Client: Which surface of the target, a CDI immunity protein domain-containing protein from Xanthomonas, does my 85-residue minibinder cover?

Target: MDYLYGQPYDFSDKRWILKGYFDIIHSQGSLIEAASLLVKKWGFSTDGAYCRFPDENSLFEEDRFIGVEFCLDNFFTEDSVLIVSEREFFEFLAKSLEIYDRLHPSESAKVFPIIDQARIMQEISN

Starting binder: MDEEKKHKQNMELVRLYVALKRKGYLKPGFTLRKFKNYLKDFESPEDLLYKLEVEFGADEEFIEKIKKAFSEEELEDIIEFLKEI

A model of the two together, with the target as the first chain:
Amino acid sequence: MDYLYGQPYDFSDKRWILKGYFDIIHSQGSLIEAASLLVKKWGFSTDGAYCRFPDENSLFEEDRFIGVEFCLDNFFTEDSVLIVSEREFFEFLAKSLEIYDRLHPSESAKVFPIIDQARIMQEISN
Amino acid sequence: MDEEKKHKQNMELVRLYVALKRKGYLKPGFTLRKFKNYLKDFESPEDLLYKLEVEFGADEEFIEKIKKAFSEEELEDIIEFLKEI
Repeated sequence: MDYLYGQPYDFSDKRWILKGYFDIIHSQGSLIEAASLLVKKWGFSTDGAYCRFPDENSLFEEDRFIGVEFCLDNFFTEDSVLIVSEREFFEFLAKSLEIYDRLHPSESAKVFPIIDQARIMQEISN
Repeated sequence: MDEEKKHKQNMELVRLYVALKRKGYLKPGFTLRKFKNYLKDFESPEDLLYKLEVEFGADEEFIEKIKKAFSEEELEDIIEFLKEI
């Protein structure tokens, strides 16, 4: 199986969590489905990783963060959690889909509209 | 549509899991997958809330917060979603 980014990750760069998230989603065959939801800011989760958006009105303080939260829940010693800006989130979403398109060119018609939307959202996000 | 509802319920489940985990009610290594498997046999929102208290040790304040954050319908939807996975 080809990976979008592939191990080993540079664990000194916290963005390894983003690469890990998208590699997990891709390995499970879920990347296009996930991307179609993520580009709308709906979040997406599997059994071992999640990406979620804040709710500033939530009764739980854990939901009131700023940005976009990623977690790799499969690690046995400690969860790997990262919060990034919306701009960085959409940048990574678009890059991940561009890599996917190179690996799976027969699916370009499904992927390009999502890439386009992610790049628009990147441009207007902080 | 059913797929949109399933996704919404999955993310509500993640929200519940994160709330429990951040409060320290879940043991180290208690992953989202384990949480989903644990909840599969729930029959009702009342059973879920009871189990949160007696098995995870959630205090009354946390249980009341859950009741305010999740309507009975939303908890029923989470339970129904778990039967489909």

Consultant: A largely acidic face of strands, loops and short helices, including the target's aromatic W42, Y50 and F60. The binder's first helix lies across it, flanked by its second and fourth. All structures and binding effects here come from computation, not experiment. Each candidate is compared with the reference, the best design so far.

Client: Would H to A at position 7, M to E at 11 and L to V at 13 weaken binding?

Consultant: No, predicted binding is about the same, so the reference stays. Binder A7 still touches target L37 and W42 but loses a hydrogen bond. Binder E11 trades packing on target F44 and R52 for a backbone hydrogen bond to G43. Position 13 makes no steady contact.

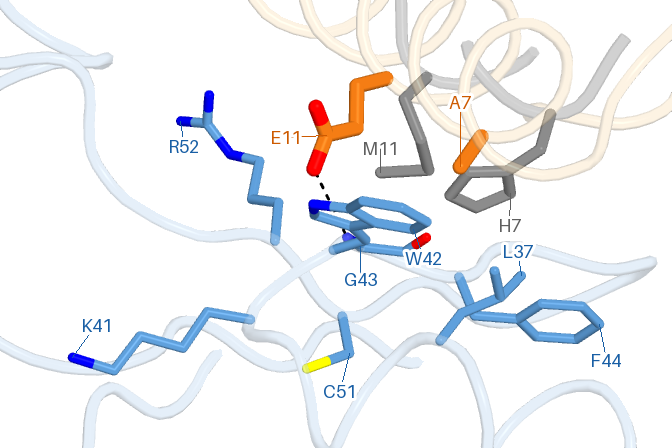
M to E at 11 and H to A at 7 near target L37, W42 and G43, with old side chains gray, new ones orange and target residues blue. These views use one predicted model apiece and draw its polar contacts as dashes; a bond that most other predictions lack is treated as absent in the text.

Client: How would you classify R to Y at 15, L to Y at 32, K to L at 68 and F to M at 70?

Consultant: Detrimental, by prediction. Binder Y15 packs on target R52 and D63 but gives up arginine's salt bridge to D63, and binder M70 loses contact with target F60. These losses may outweigh binder Y32's new packing on target F75.

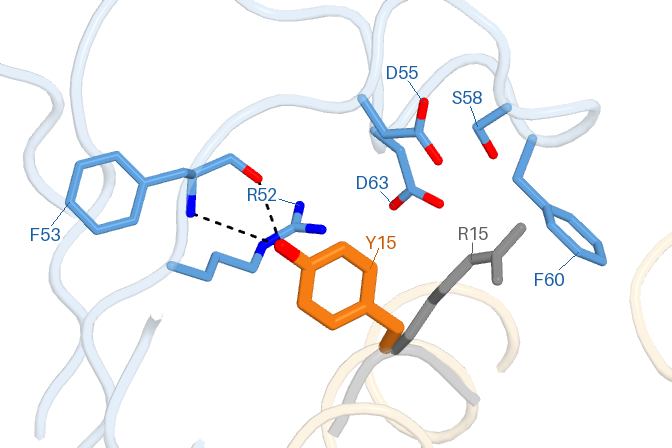
R to Y at 15 beside target R52, F53 and D63.

Client: Do V to A at 18 and R to E at 22 disrupt association?

Consultant: Yes, severely in the model. Binder V18 rests on target Y50, R52 and E62, whereas alanine only grazes the first two. Binder E22 pairs with target R52 but sits near acidic E69. Lost packing and repulsion probably both contribute.

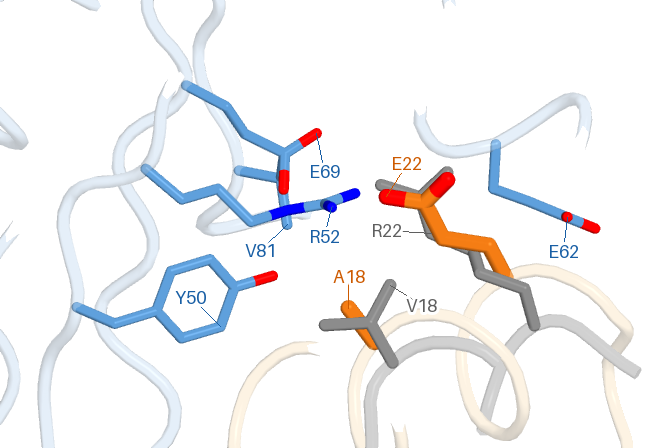
V to A at 18 and R to E at 22 among target Y50, R52 and E69.

Client: Which way would E to I at 4, H to Y at 7, K to H at 21 and K to W at 65 move binding?

Consultant: Sharply downward, as predicted, with no reliable placement of the binder. Replacing binder K21 removes a partner for target D73 and D79, but the cause remains uncertain.

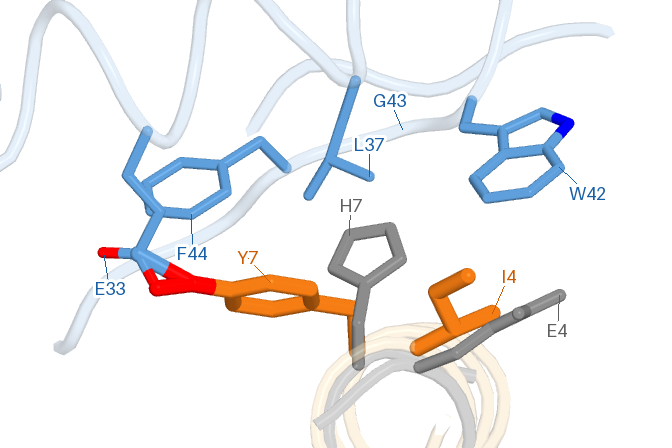
H to Y at 7 and E to I at 4 near target L37 and W42.

Client: After V to T at 14 and R to K at 33, does binding go down?

Consultant: No, predicted binding rises, and this becomes the reference. Threonine is shaped like valine but carries a hydroxyl: binder T14 keeps packing on target Y50 and hydrogen-bonds to S45, plausibly explaining the gain. Binder K33 touches target D47 as arginine does, and binder R22 gains a hydrogen bond to target Y50.

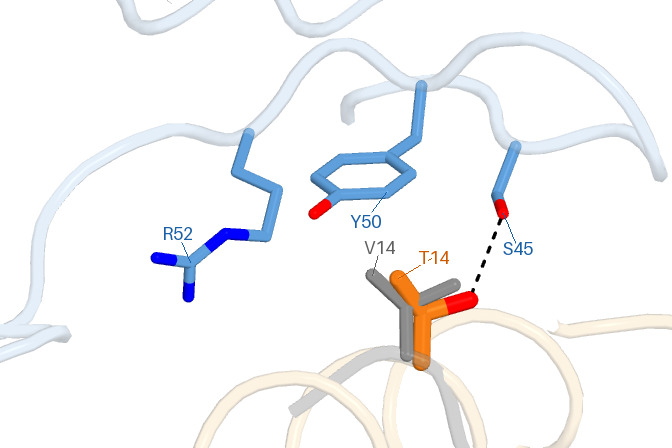
V to T at 14 beside target S45, Y50 and R52.

Client: Would the candidate with E to M at 4 and M to Y at 11 bind less well?

Consultant: Yes, far less well by prediction. Binder M4 shifts from target W42 to L37. Binder Y11 touches only target G43, where methionine also reaches F44 and S45. The rigid ring may fit poorly, as binder T14's hydrogen bond also disappears.

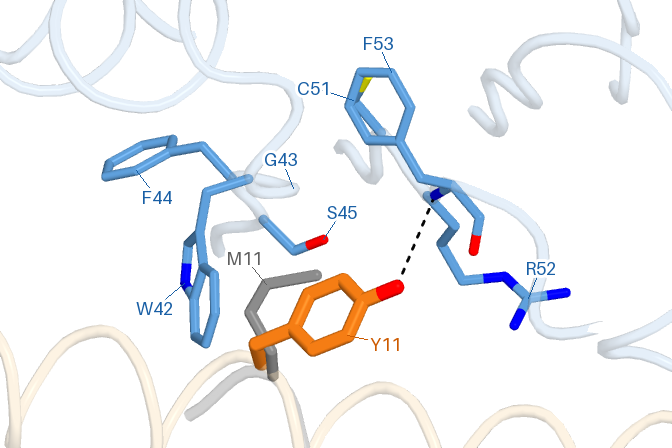
M to Y at 11 near target G43, F44 and S45.

Client: Are R to K at 15, K to R at 23, K to R at 36 and A to Q at 69 enhancing, neutral or detrimental?

Consultant: Enhancing in the model, and all four enter the reference. Binder K15 moves its salt bridge from target D63 to D55. Binder R23 bridges target E61 and E62, where lysine hardly reaches, and binder R36 keeps the pairing with target D47. Binder Q69 adds hydrogen bonds to target S58 and the L59 backbone. The credit cannot be divided.

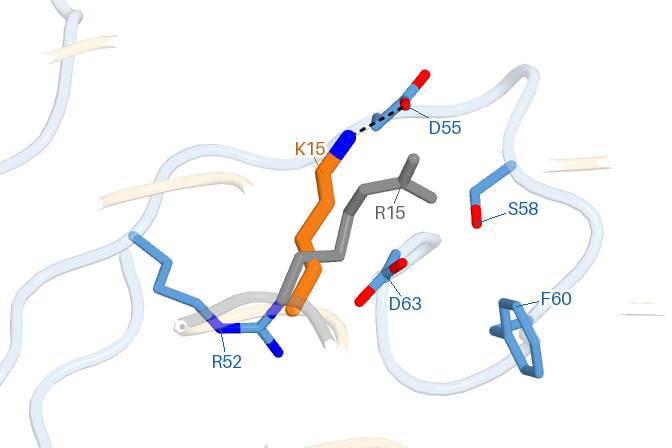
R to K at 15 near target D55 and D63.

Client: Do H to A at 7, A to V at 58 and E to T at 74 disrupt association?

Consultant: No, they are predicted to promote it, and the reference takes all three. Binder A7 drops histidine's hydrogen bond to target E33 and nestles against L37 and W42. The other two make no steady contact. The contacts do not explain the gain, and A7 also features in the earlier neutral candidate.

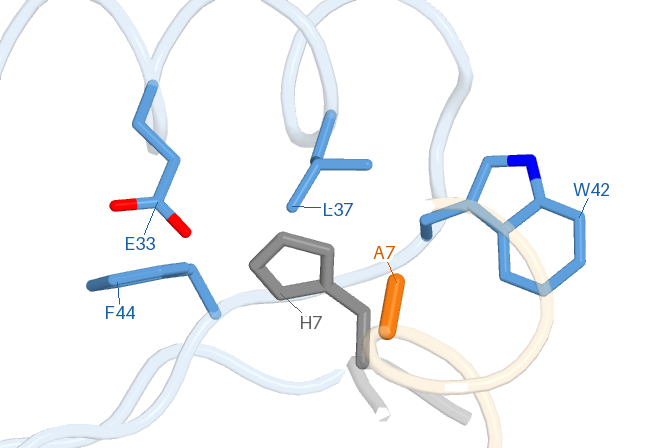
H to A at 7 beside target E33, L37 and W42.

Client: In what direction would K to R at 8, M to E at 11 and K to Q at 68 move binding?

Consultant: Downward, by prediction. Positions 8 and 68 stay marginal. Binder E11 again swaps packing on target F44 and R52 for a bond to G43. This time binder T14's hydrogen bond is there to be lost, and it goes, perhaps explaining why the earlier E11 candidate fares better against its reference.

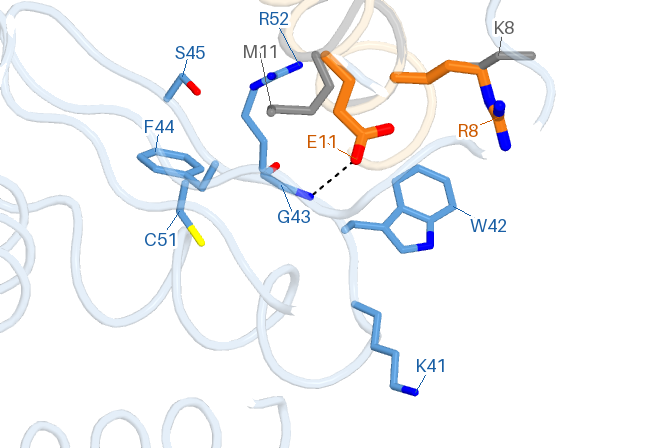
M to E at 11 and K to R at 8 near target W42, G43 and F44.

Client: Does binding fall after A to G at 19, R to E at 22 and R to Y at 23?

Consultant: Yes, predicted binding falls. Binder G19 has no side chain to lay on target F60. Replacing the arginines removes salt bridges to target E61, E62 and E69 and a hydrogen bond to Y50, suggesting this patch needs positive partners.

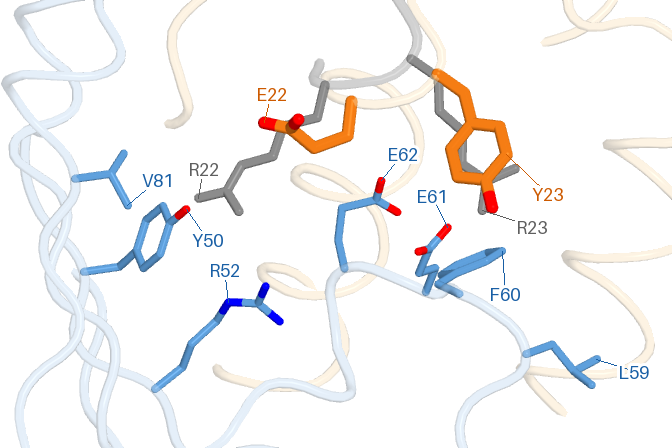
R to E at 22 and R to Y at 23 near target Y50, E61 and E62.

Client: Would K to E at 15, R to F at 22, L to I at 32 and Q to H at 69 bind less well?

Consultant: Yes, much less well in the prediction, which finds no trustworthy binding arrangement. Losing two positive side chains that face target acids is a plausible but unconfirmed cause.

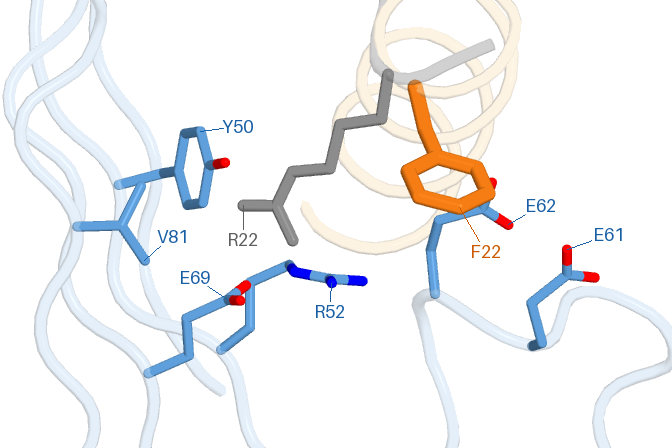
R to F at 22, with the variant laid onto the earlier design's pose, near target Y50, E62 and E69.

Client: How do you classify E to Q at 4, Y to H at 17, A to V at 19 and R to A at 22?

Consultant: As detrimental to predicted affinity. Binder Q4 and V19 keep their contacts, but H17 loses tyrosine's hydrogen bond to target D73. Binder A22 cannot bond to target Y50 or E69, and binder K15 loses its salt bridge. These polar losses likely matter.

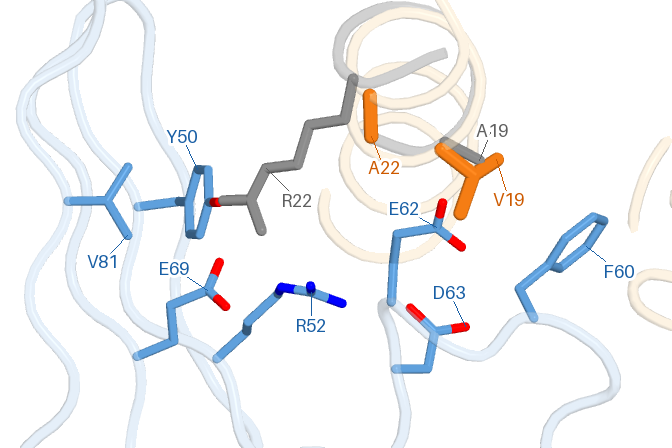
R to A at 22 and A to V at 19 near target Y50, F60 and E69.

Client: Do K to L at 15, F to K at 30 and F to E at 62 disrupt association?

Consultant: Yes, greatly in the model, and the binder sits differently. Binder L15 leaves target D55 and D63 for Y3 and I24, and position 62 no longer packs on target F60. Binder F30 makes no steady target contact, so replacing it might instead unsettle the fold.

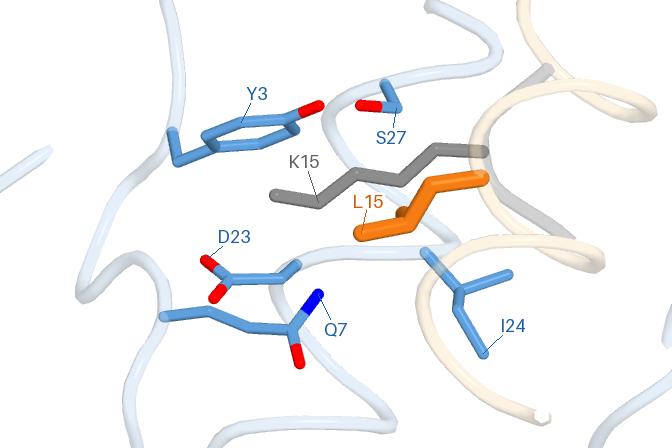
K to L at 15, with the old binder laid onto the new pose, near target Y3 and I24.

Client: Where would T to R at 31 and K to D at 33 move binding?

Consultant: Downward, according to the prediction. Binder R31 keeps target D73 but loses N74. Binder D33 places a negative charge beside target D47, probably repelling it, and binder L32 loses its backbone bond to target D73.

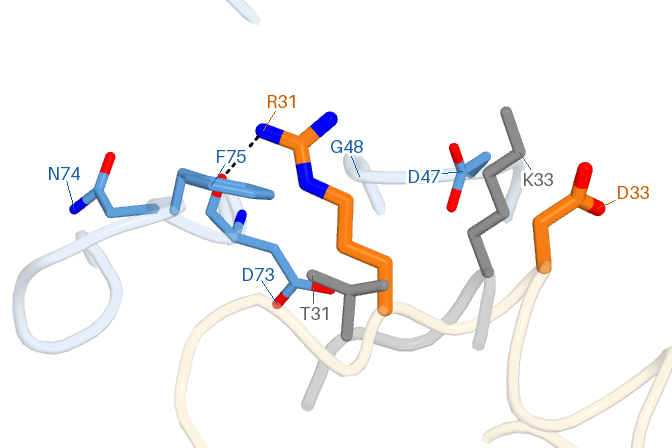
T to R at 31 and K to D at 33 near target D47, D73 and N74.

Client: After E to K at 4, A to E at 19 and K to R at 21, does binding drop?

Consultant: Yes, predicted binding drops steeply. Binder K4 still touches target W42, but binder E19 brings like charge close to target D63. Binder R21 loses lysine's salt bridges to target D73 and D79, so keeping the charge does not guarantee keeping the geometry.

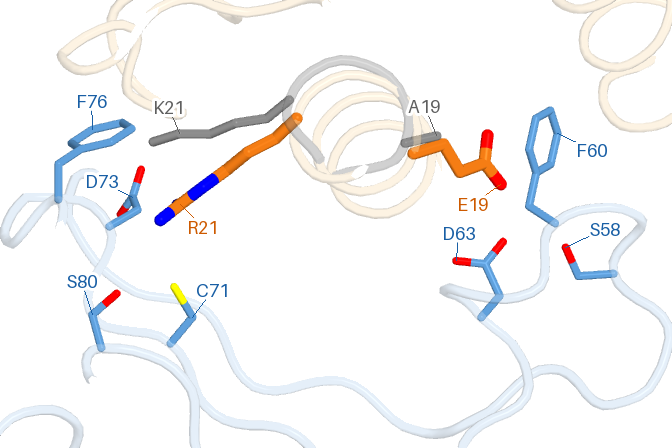
K to R at 21 and A to E at 19 near target F60, D63 and D73.

Client: Would L to F at 32, K to R at 33 and F to S at 70 weaken binding?

Consultant: Yes, by a large predicted margin, although binder R33 gains a salt bridge to target D47. Binder F32 packs on target D47 and Y50, possibly crowding that spot, as its backbone bond to D73 and binder V18's and R22's contacts with Y50 vanish. Binder S70 leaves target F60.

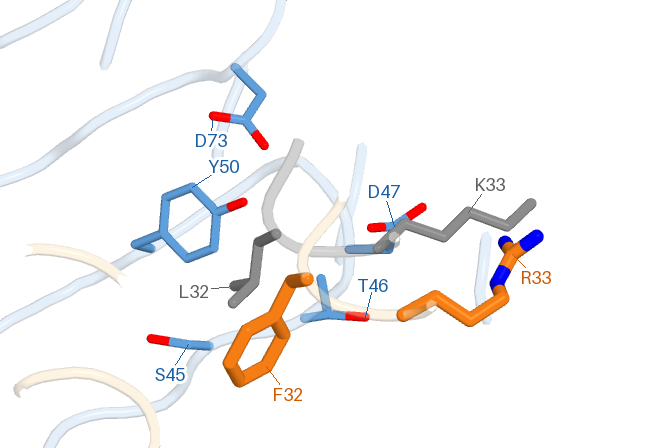
L to F at 32 and K to R at 33 near target D47, Y50 and D73.

Client: Which design is best overall?

Consultant: The reference carrying A7, T14, K15, R23, K33, R36, V58, Q69 and T74. Its interface is confidently modelled, and its predicted binding is far better than the start's.

Final binder: MDEEKKAKQNMELTKLYVALKRRGYLKPGFTLKKFRNYLKDFESPEDLLYKLEVEFGVDEEFIEKIKKQFSEETLEDIIEFLKEI

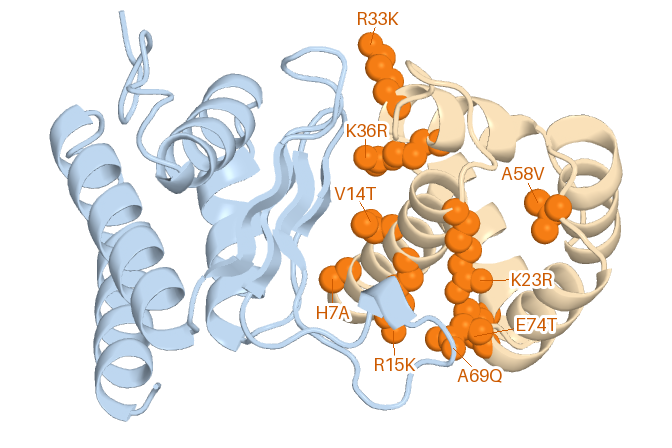
The final complex, with the target pale blue, the binder pale orange and side chains differing from the start as orange spheres.

Client: What does this target want from a binder?

Consultant: The predictions favor positive side chains facing its acids: binder K15 at target D55, K21 at D73 and D79, R22 at E69, R23 at E61 and E62, and K33 and R36 at D47. They favor hydrogen bonds from binder T14, Y17 and Q69 to target S45, D73 and S58 respectively. For packing, they favor flexible binder M11 along target G43 and F44, compact V18 on target Y50, and binder A19, F62 and F70 around target F60.

They disfavor acids at binder positions 19, 22 and 33, rings at 11 and 32, and losing the positive charge at 15 or 22. Since replacements always come in groups, each single-position preference remains an inference.